The target is an antibiotic biosynthesis monooxygenase from Flavobacteriaceae, or possibly one domain of that protein. The binding site combines a helical surface with exposed strand residues and adjoining loops, and the binder is a 113-residue nanobody.

Target sequence: MGLSNCETNKENELLDRISKLENEGQLVVQIAELVIDPNKLEAYTVLLQEGIKASVEIEPGVLSLYAMADKEQPNKITVVEIYAGMAAYESHITSPHFLKYKNGTLAMVESLVLTRTIPIIFAAKSN

Starting nanobody sequence: DVQLQASGGGSVQAGGSLRLSCVASQNPDDFDQIGWYRQVPGSQRERVALITKVGIEYAGSVEGRFTISRDNAKNSIYLQMNNLKPEDSAVYYCRAISYNTYWGQGTQVTVSS

Predicted structure:
Amino acid sequence: MGLSNCETNKENELLDRISKLENEGQLVVQIAELVIDPNKLEAYTVLLQEGIKASVEIEPGVLSLYAMADKEQPNKITVVEIYAGMAAYESHITSPHFLKYKNGTLAMVESLVLTRTIPIIFAAKSN
Amino acid sequence: DVQLQASGGGSVQAGGSLRLSCVASQNPDDFDQIGWYRQVPGSQRERVALITKVGIEYAGSVEGRFTISRDNAKNSIYLQMNNLKPEDSAVYYCRAISYNTYWGQGTQVTVSS
């Protein structure tokens, strides 16, 4: 039961950490809405995937990054971002892996809107 | 709160030149993108020229004829338009992207044959 206990503890720890940070008013929750040049969408998606994977793996303050494309217009992309606090967010946007993504995609973006939000709930199936 | 104010439009004969100016409320280098778009009535706005941290891009239809530049001391970018053609007639817009997307008011360019 050692491995199962470790995985269960990680899920409980993340959910507990999110709830605690939200109660203390520290959680940073942001929605990015992007329109990407459709001729560059494949290249953009590779850079986005690499940036997100590195961010979640390397930065303990990057709690969640979910990216999704509109099914009918796949160049319309939404990213839901959860950070442990403003210090974590500011560290993230200056990190080498974020800057590789940002600088590599600068000319591919046709529109960007960032919205800071107040979360209502975060839930995930534990098993 | 970003403000962009474009100017310099007007009427010119084909083969002539115009220079558009856009004054931003902050240093042009602080944007992810800053540049020029244009729109003919009934059409979508199209990118004309763009400055990013990694370089300058031009639409194929204007390359070699138009030059985008910046003067950071004046918080300004420019579009020098040479060898103008009637198909360059449009409303020209200054646009920037940073935290959000920002548009200036348009300036009309009319090129007569």

Residues are numbered sequentially along each chain, not by an antibody scheme. All structures and outcomes are computed rather than measured, with each effect reflecting how a structure prediction model scores the interface.

In the starting design, CDR1 and CDR2 meet the target's helix around K102, L106 and A107, while CDR3 lies along the target's strand at E110 to L114. Each variant makes one mutation in the nanobody and is compared with the working design, the best found up to that point.

## Variant 1: D32E

D32E, in CDR1, scores below the working design. The original aspartate forms a salt bridge with the target's K102 and rests against its L106. Glutamate keeps the charge, yet the variant has no reliably predicted pose. The extra methylene may carry the carboxylate beyond the spot where it pairs well with the lysine. D32 stays.

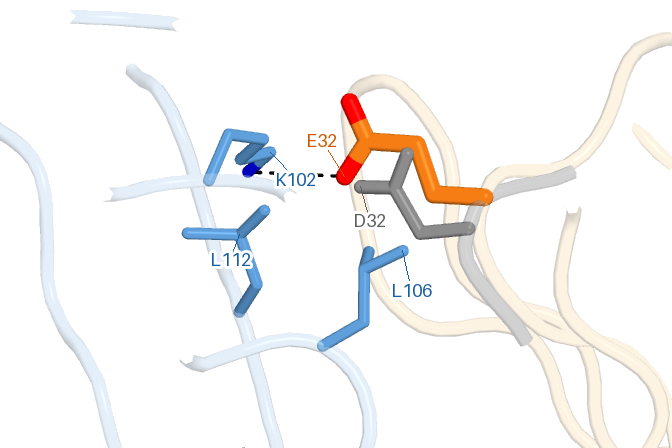
D32E beside target residues K102, L106 and L112, with the old side chain in gray, the new one in orange and the target's residues in blue. Only one of the repeated predictions is pictured each time, with dashes for its possible hydrogen bonds; the text counts only contacts that most of the models share.

## Variant 2: Y99R

Y99R, in CDR3, scores above the working design and is carried forward. Tyrosine simply lies against the target's L114. Arginine keeps that contact, adds a backbone-to-backbone hydrogen bond with L114, and reaches the target's Q30 and Y89 with further hydrogen bonds. These additions apparently outweigh the nearby positive charge of the target's R116, though this comparison cannot say which matters most.

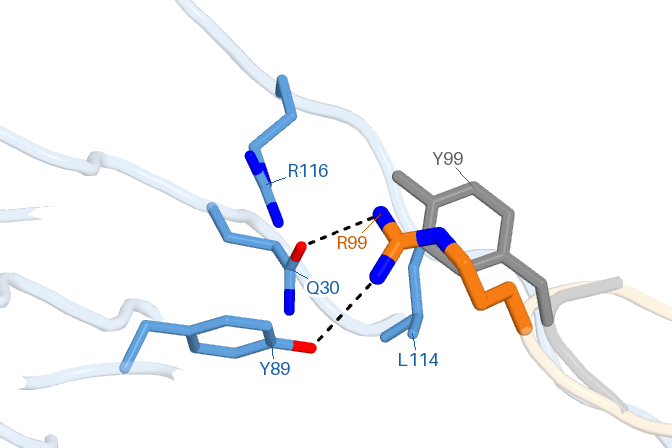
Y99R with target residues Q30, Y89, L114 and R116.

## Variant 3: I97V

I97V scores far below the working design and is dropped. This CDR3 isoleucine sits against S111 and L112 on the target's strand. Valine is also hydrophobic and branched, but one carbon shorter, and the modelled pose becomes uncertain. The contact seems to need the full reach of isoleucine.

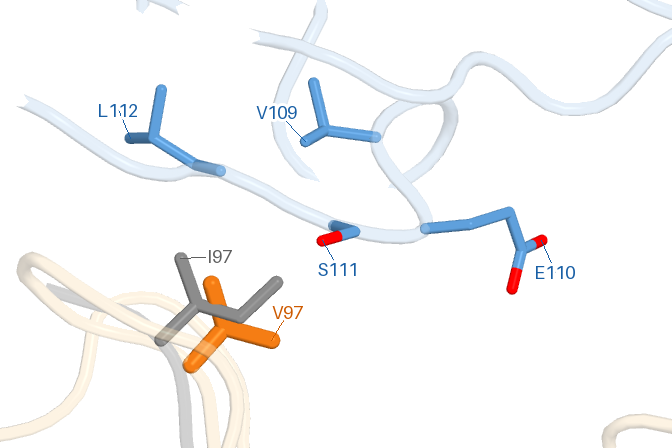
I97V with target residues V109, E110, S111 and L112.

## Variant 4: I97N

With I97N, the design scores far below the working design, so isoleucine remains. Asparagine offers a polar amide where a hydrocarbon meets the target's S111 and L112, and no dependable pose emerges. An amide is probably a poor substitute for nonpolar bulk beside a leucine.

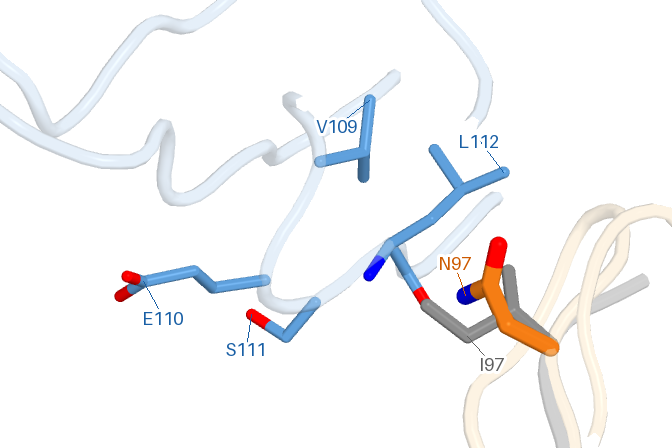
I97N laid onto the earlier design's pose, with target residues V109, E110, S111 and L112.

## Variant 5: R99L

R99L scores below the working design and is not kept. Leucine could in principle cover the target's L114, but its side chain cannot form arginine's hydrogen bonds to the target's Q30 and Y89. The predicted pose is too uncertain to show which contacts survive.

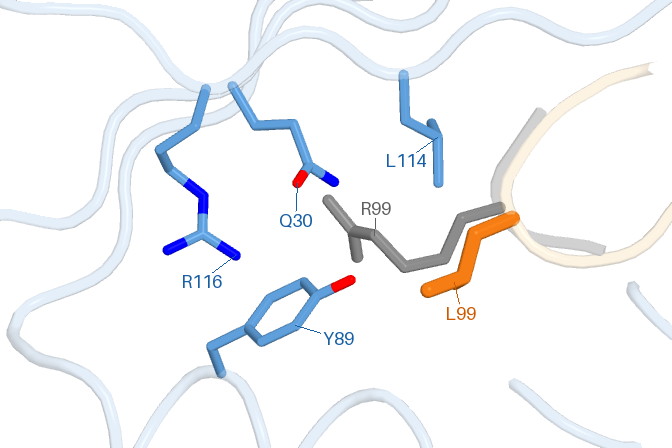
R99L with target residues Q30, Y89, L114 and R116.

## Variant 6: R99T

R99T scores level with the working design, which keeps its arginine. Threonine preserves the backbone hydrogen bond and the packing with the target's L114. It gives up the bonds to the target's Q30 and Y89, and the nanobody's N100 loses its bond to the L114 backbone, but the charge near the target's R116 also disappears. These effects may cancel. Arginine's side-chain bonds are evidently dispensable, so their absence alone does not explain the leucine result.

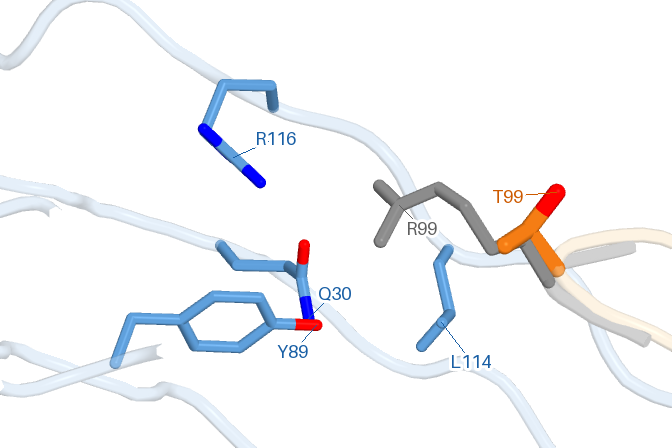
R99T with target residues Q30, Y89, L114 and R116.

## Variant 7: T101D

The CDR3 mutation T101D scores far below the working design and is discarded. Threonine holds the backbone of the target's L112 through both its main chain and its side-chain hydroxyl. With aspartate, the complex cannot be placed with confidence. A carboxylate cannot donate a hydrogen bond as a hydroxyl does, and is likely costly to bury against the strand.

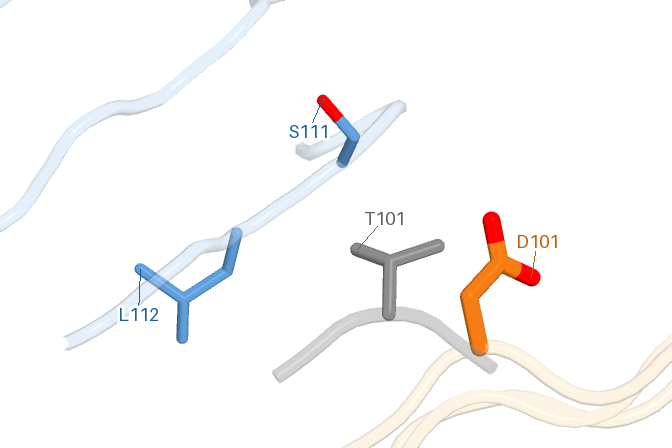
T101D with target residues S111 and L112.

## Variant 8: T52L

T52L, in CDR2, scores below the working design. Threonine touches L106 on the target's helix. Although leucine might seem a natural partner for another leucine, the variant lacks a well-defined pose, which suggests too little room for the larger side chain. T52 is retained.

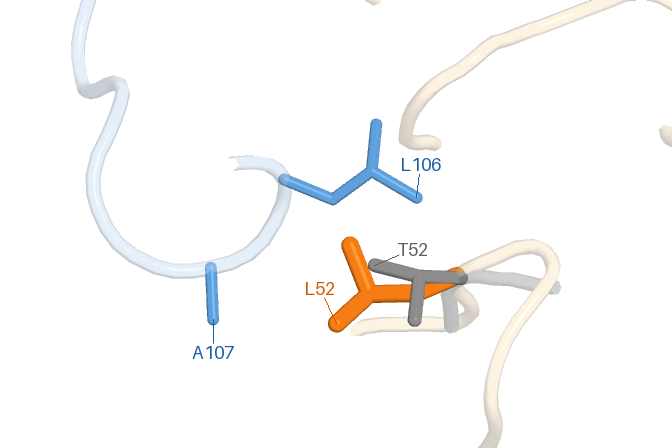
T52L with target residues L106 and A107.

## Variant 9: I97T

I97T scores far below the working design and is set aside. Threonine shares isoleucine's branching but is shorter and more polar, and the model no longer settles on a pose. Together with valine and asparagine, it suggests that packing on the target's S111 and L112 calls for both length and hydrophobicity.

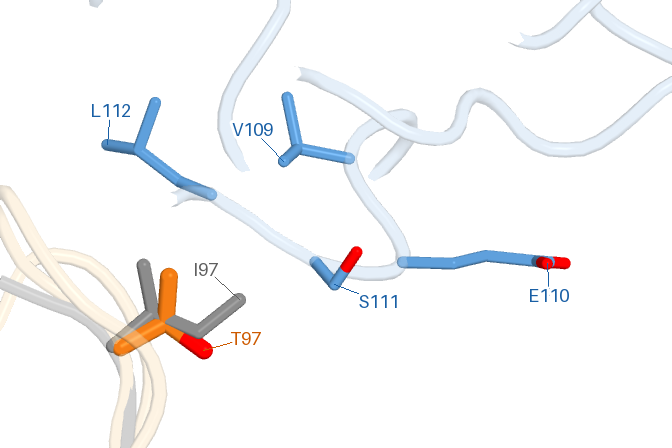
I97T laid onto the earlier design's pose, with target residues V109, E110, S111 and L112.

## Variant 10: K53R

K53R, in CDR2, scores above the working design and replaces it. Lysine lies across the target's N103 and L106. Arginine maintains the L106 contact and hydrogen-bonds to N103, while the nanobody's neighboring V54 comes to rest against N103 too. With the charge unchanged, the gain plausibly comes from the guanidinium group's greater reach and additional hydrogen-bond donors.

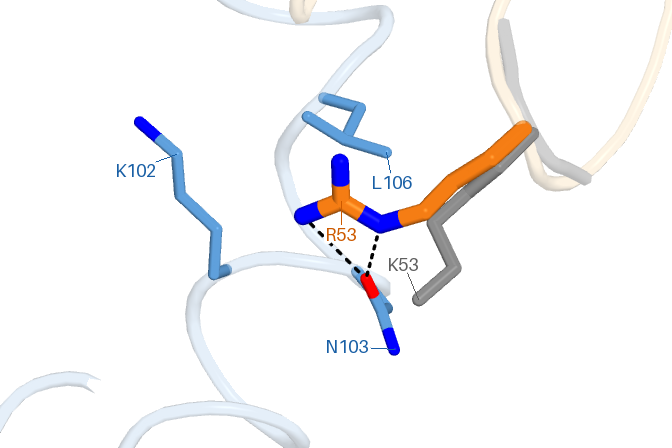
K53R with target residues K102, N103 and L106.

## Variant 11: Q33N

For the CDR1 mutation Q33N, the score is essentially unchanged, and glutamine stays. Glutamine hydrogen-bonds to the backbone of the target's L106 and V109, whereas the shorter asparagine reaches only L106. Meanwhile, the target's E110 gains a hydrogen bond from the nanobody's Y37 and salt bridges from its R47 and R95. The lost and gained contacts appear to balance.

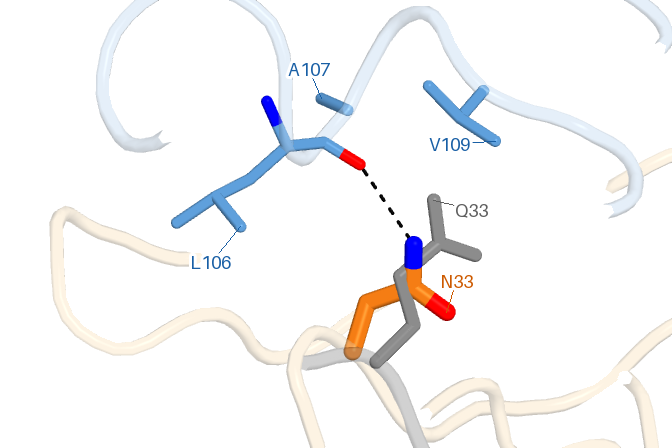
Q33N with target residues L106, A107 and V109.

## Variant 12: T52Q

T52Q scores far below the working design and is not adopted. A long, polar side chain replaces the compact threonine against the target's L106, leaving the predicted pose unreliable. As with leucine, crowding is a likely cause, and placing an amide on a nonpolar surface may add to the cost.

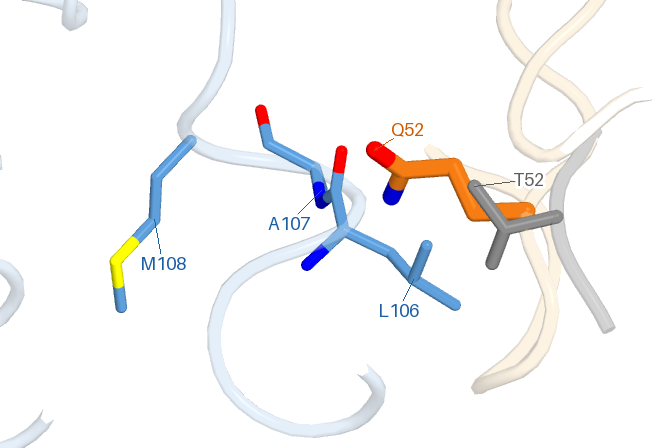
T52Q laid onto the earlier design's pose, with target residues L106, A107 and M108.

## Variant 13: L50Q

L50Q, also in CDR2, scores far below the working design, so leucine is kept. L50 covers the target's A107, whose methyl side chain offers an amide no hydrogen-bonding partner. The glutamine variant yields no trustworthy pose, consistent with the loss of a hydrophobic contact.

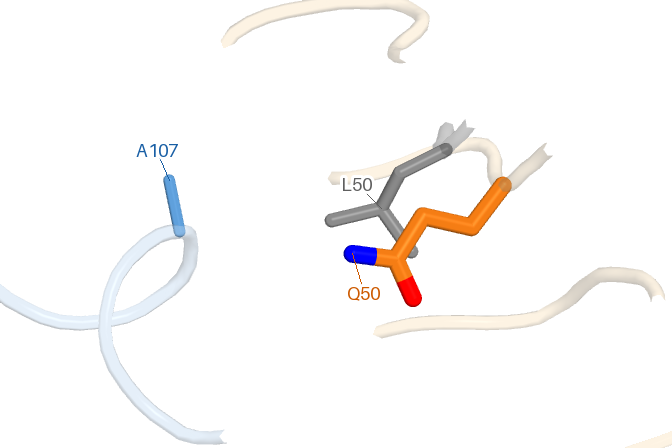
L50Q with target residue A107.

## Variant 14: Q33L

Q33L scores far below the working design and is dropped. Leucine has roughly glutamine's bulk but cannot hydrogen-bond to the backbone of the target's L106 and V109, and the pose is left in doubt. A bulky nonpolar group may shield those backbone atoms from water while giving them nothing in return.

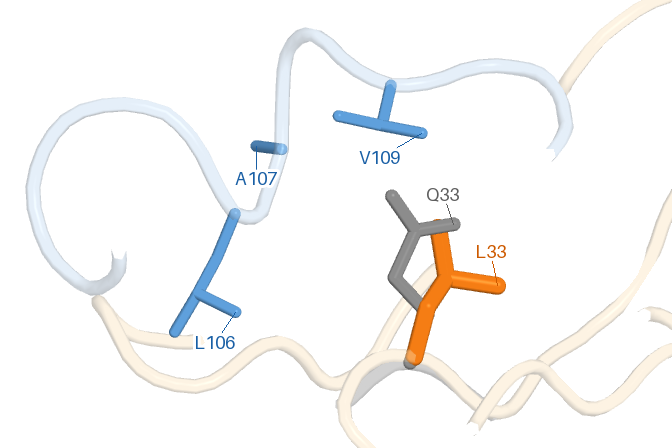
Q33L laid onto the earlier design's pose, with target residues L106, A107 and V109.

## Variant 15: Q33S

Q33S scores above the working design and is carried forward. Serine gives up both of glutamine's bonds to the target's L106 and V109 and makes no persistent target contact. The gains lie in the nanobody's framework, where Y37 hydrogen-bonds to the target's E110 and R47 forms a salt bridge with it. A smaller residue may let this face settle closer. Asparagine brings in these contacts too, however, so they do not fully explain serine's advantage.

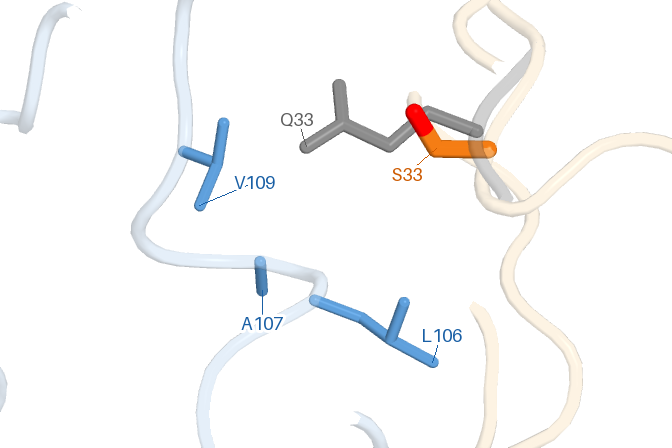
Q33S with target residues L106, A107 and V109.

## Variant 16: R95K

R95K, in CDR3, scores above the working design and takes its place. Arginine bonds only to the backbone of the target's E110. Lysine keeps that bond and adds a salt bridge to the E110 side chain, although the nanobody's I97 loses contact with the target's S111. The compact ammonium group seems better placed to engage both parts of the glutamate.

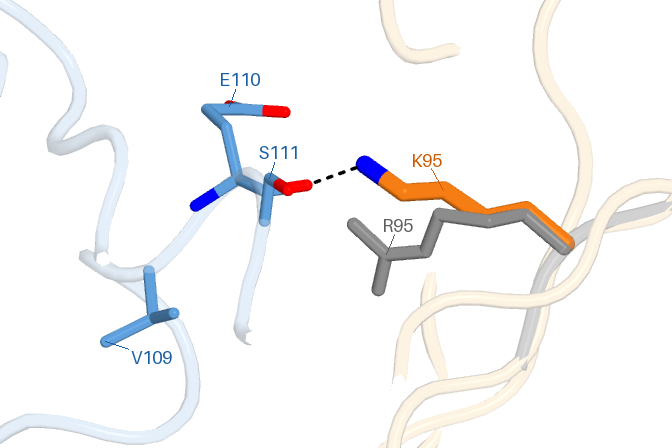
R95K with target residues V109, E110 and S111.

## Variant 17: V54T

V54T, in CDR2, scores about the same as the working design, and valine stays. The two side chains have nearly the same shape, and both rest against the target's N103. Threonine's hydroxyl adds no hydrogen bond to the target, so this contact seems indifferent to the added polarity.

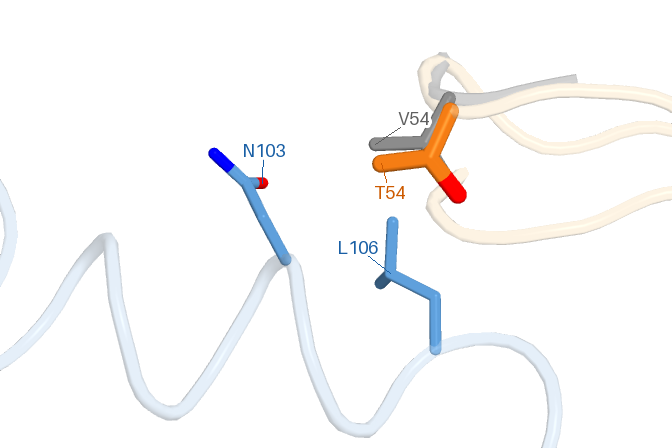
V54T with target residues N103 and L106.

## Variant 18: R99L

R99L, now tested alongside K53R/Q33S/R95K, scores below the working design, and arginine is retained. This time the pose can be read. Leucine keeps the backbone hydrogen bond with the target's L114 but loses arginine's packing on that residue and its bond to the target's Q30. Threonine kept the packing and held its score, which hints that fit against L114 matters more than hydrophobicity as such.

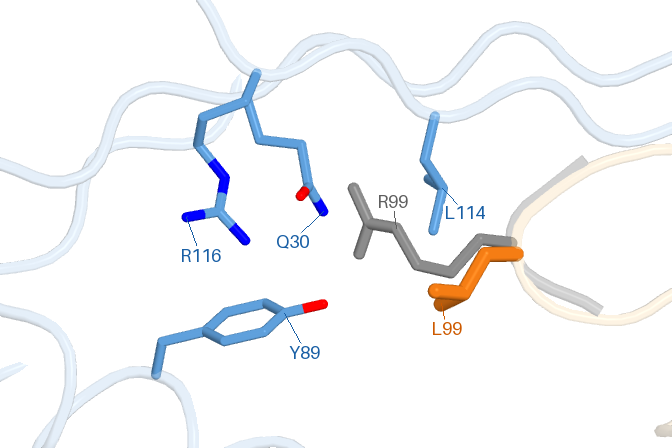
R99L in the later design, with target residues Q30, Y89, L114 and R116.

## Variant 19: D32G

D32G scores far below the working design and is not kept. Glycine removes the side chain that pairs with the target's K102 and packs against K102 and L106, and it may also loosen CDR1. No credible pose is predicted. Read with the glutamate result, this suggests a need for both the charge and the length of aspartate.

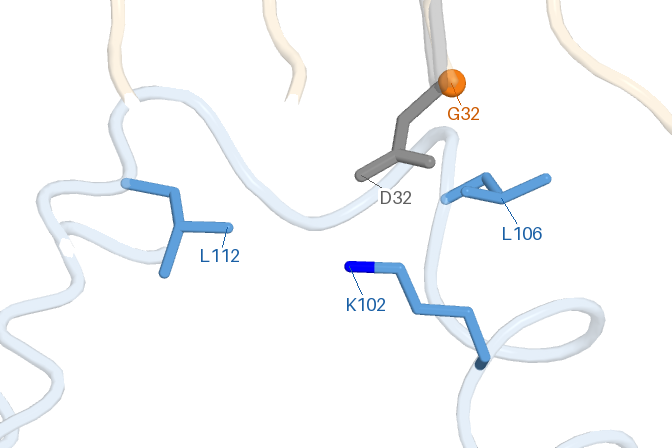
D32G laid onto the earlier design's pose, with target residues K102, L106 and L112.

## The resulting design

The best design overall carries Q33S/K53R/R95K/Y99R. It scores far above the starting nanobody, and its interface is predicted with confidence.

Final nanobody sequence: DVQLQASGGGSVQAGGSLRLSCVASQNPDDFDSIGWYRQVPGSQRERVALITRVGIEYAGSVEGRFTISRDNAKNSIYLQMNNLKPEDSAVYYCKAISRNTYWGQGTQVTVSS

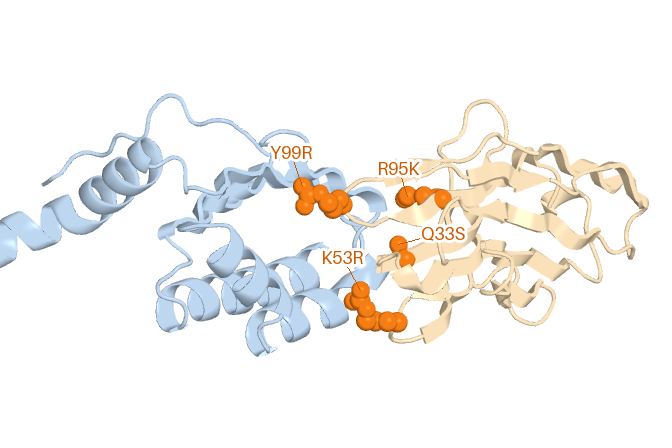
The whole final complex, with the target in pale blue, the nanobody in pale orange and the side chains that differ from the start as orange spheres.

## What the target asks of a binder

Along the target's helix, the predictions favor closely fitted side chains: the nanobody's short, acidic D32 against K102, compact T52 against L106, hydrophobic L50 over A107, and R53 donating a hydrogen bond to N103. Valine and threonine serve equally at nanobody position 54.

Around the target's E110, they favor hydrogen-bond donors and positive charge, supplied by the nanobody's Y37, R47 and K95, together with a small serine at position 33. The nanobody's E57 pairs with the target's K40, although no variant tests that contact.

Along the target's strand, they favor backbone pairing with L112 and L114, supported by the hydroxyl of the nanobody's T101 and by I97, which finally packs on the target's V109 and L112. At nanobody position 99, arginine scores above tyrosine, and threonine matches arginine where tested.

The predictions argue against shortening or adding polarity to the nanobody's I97, enlarging T52, putting an amide at 50 or a carboxylate at 101, lengthening or removing the side chain of D32, and placing leucine at 33 or 99.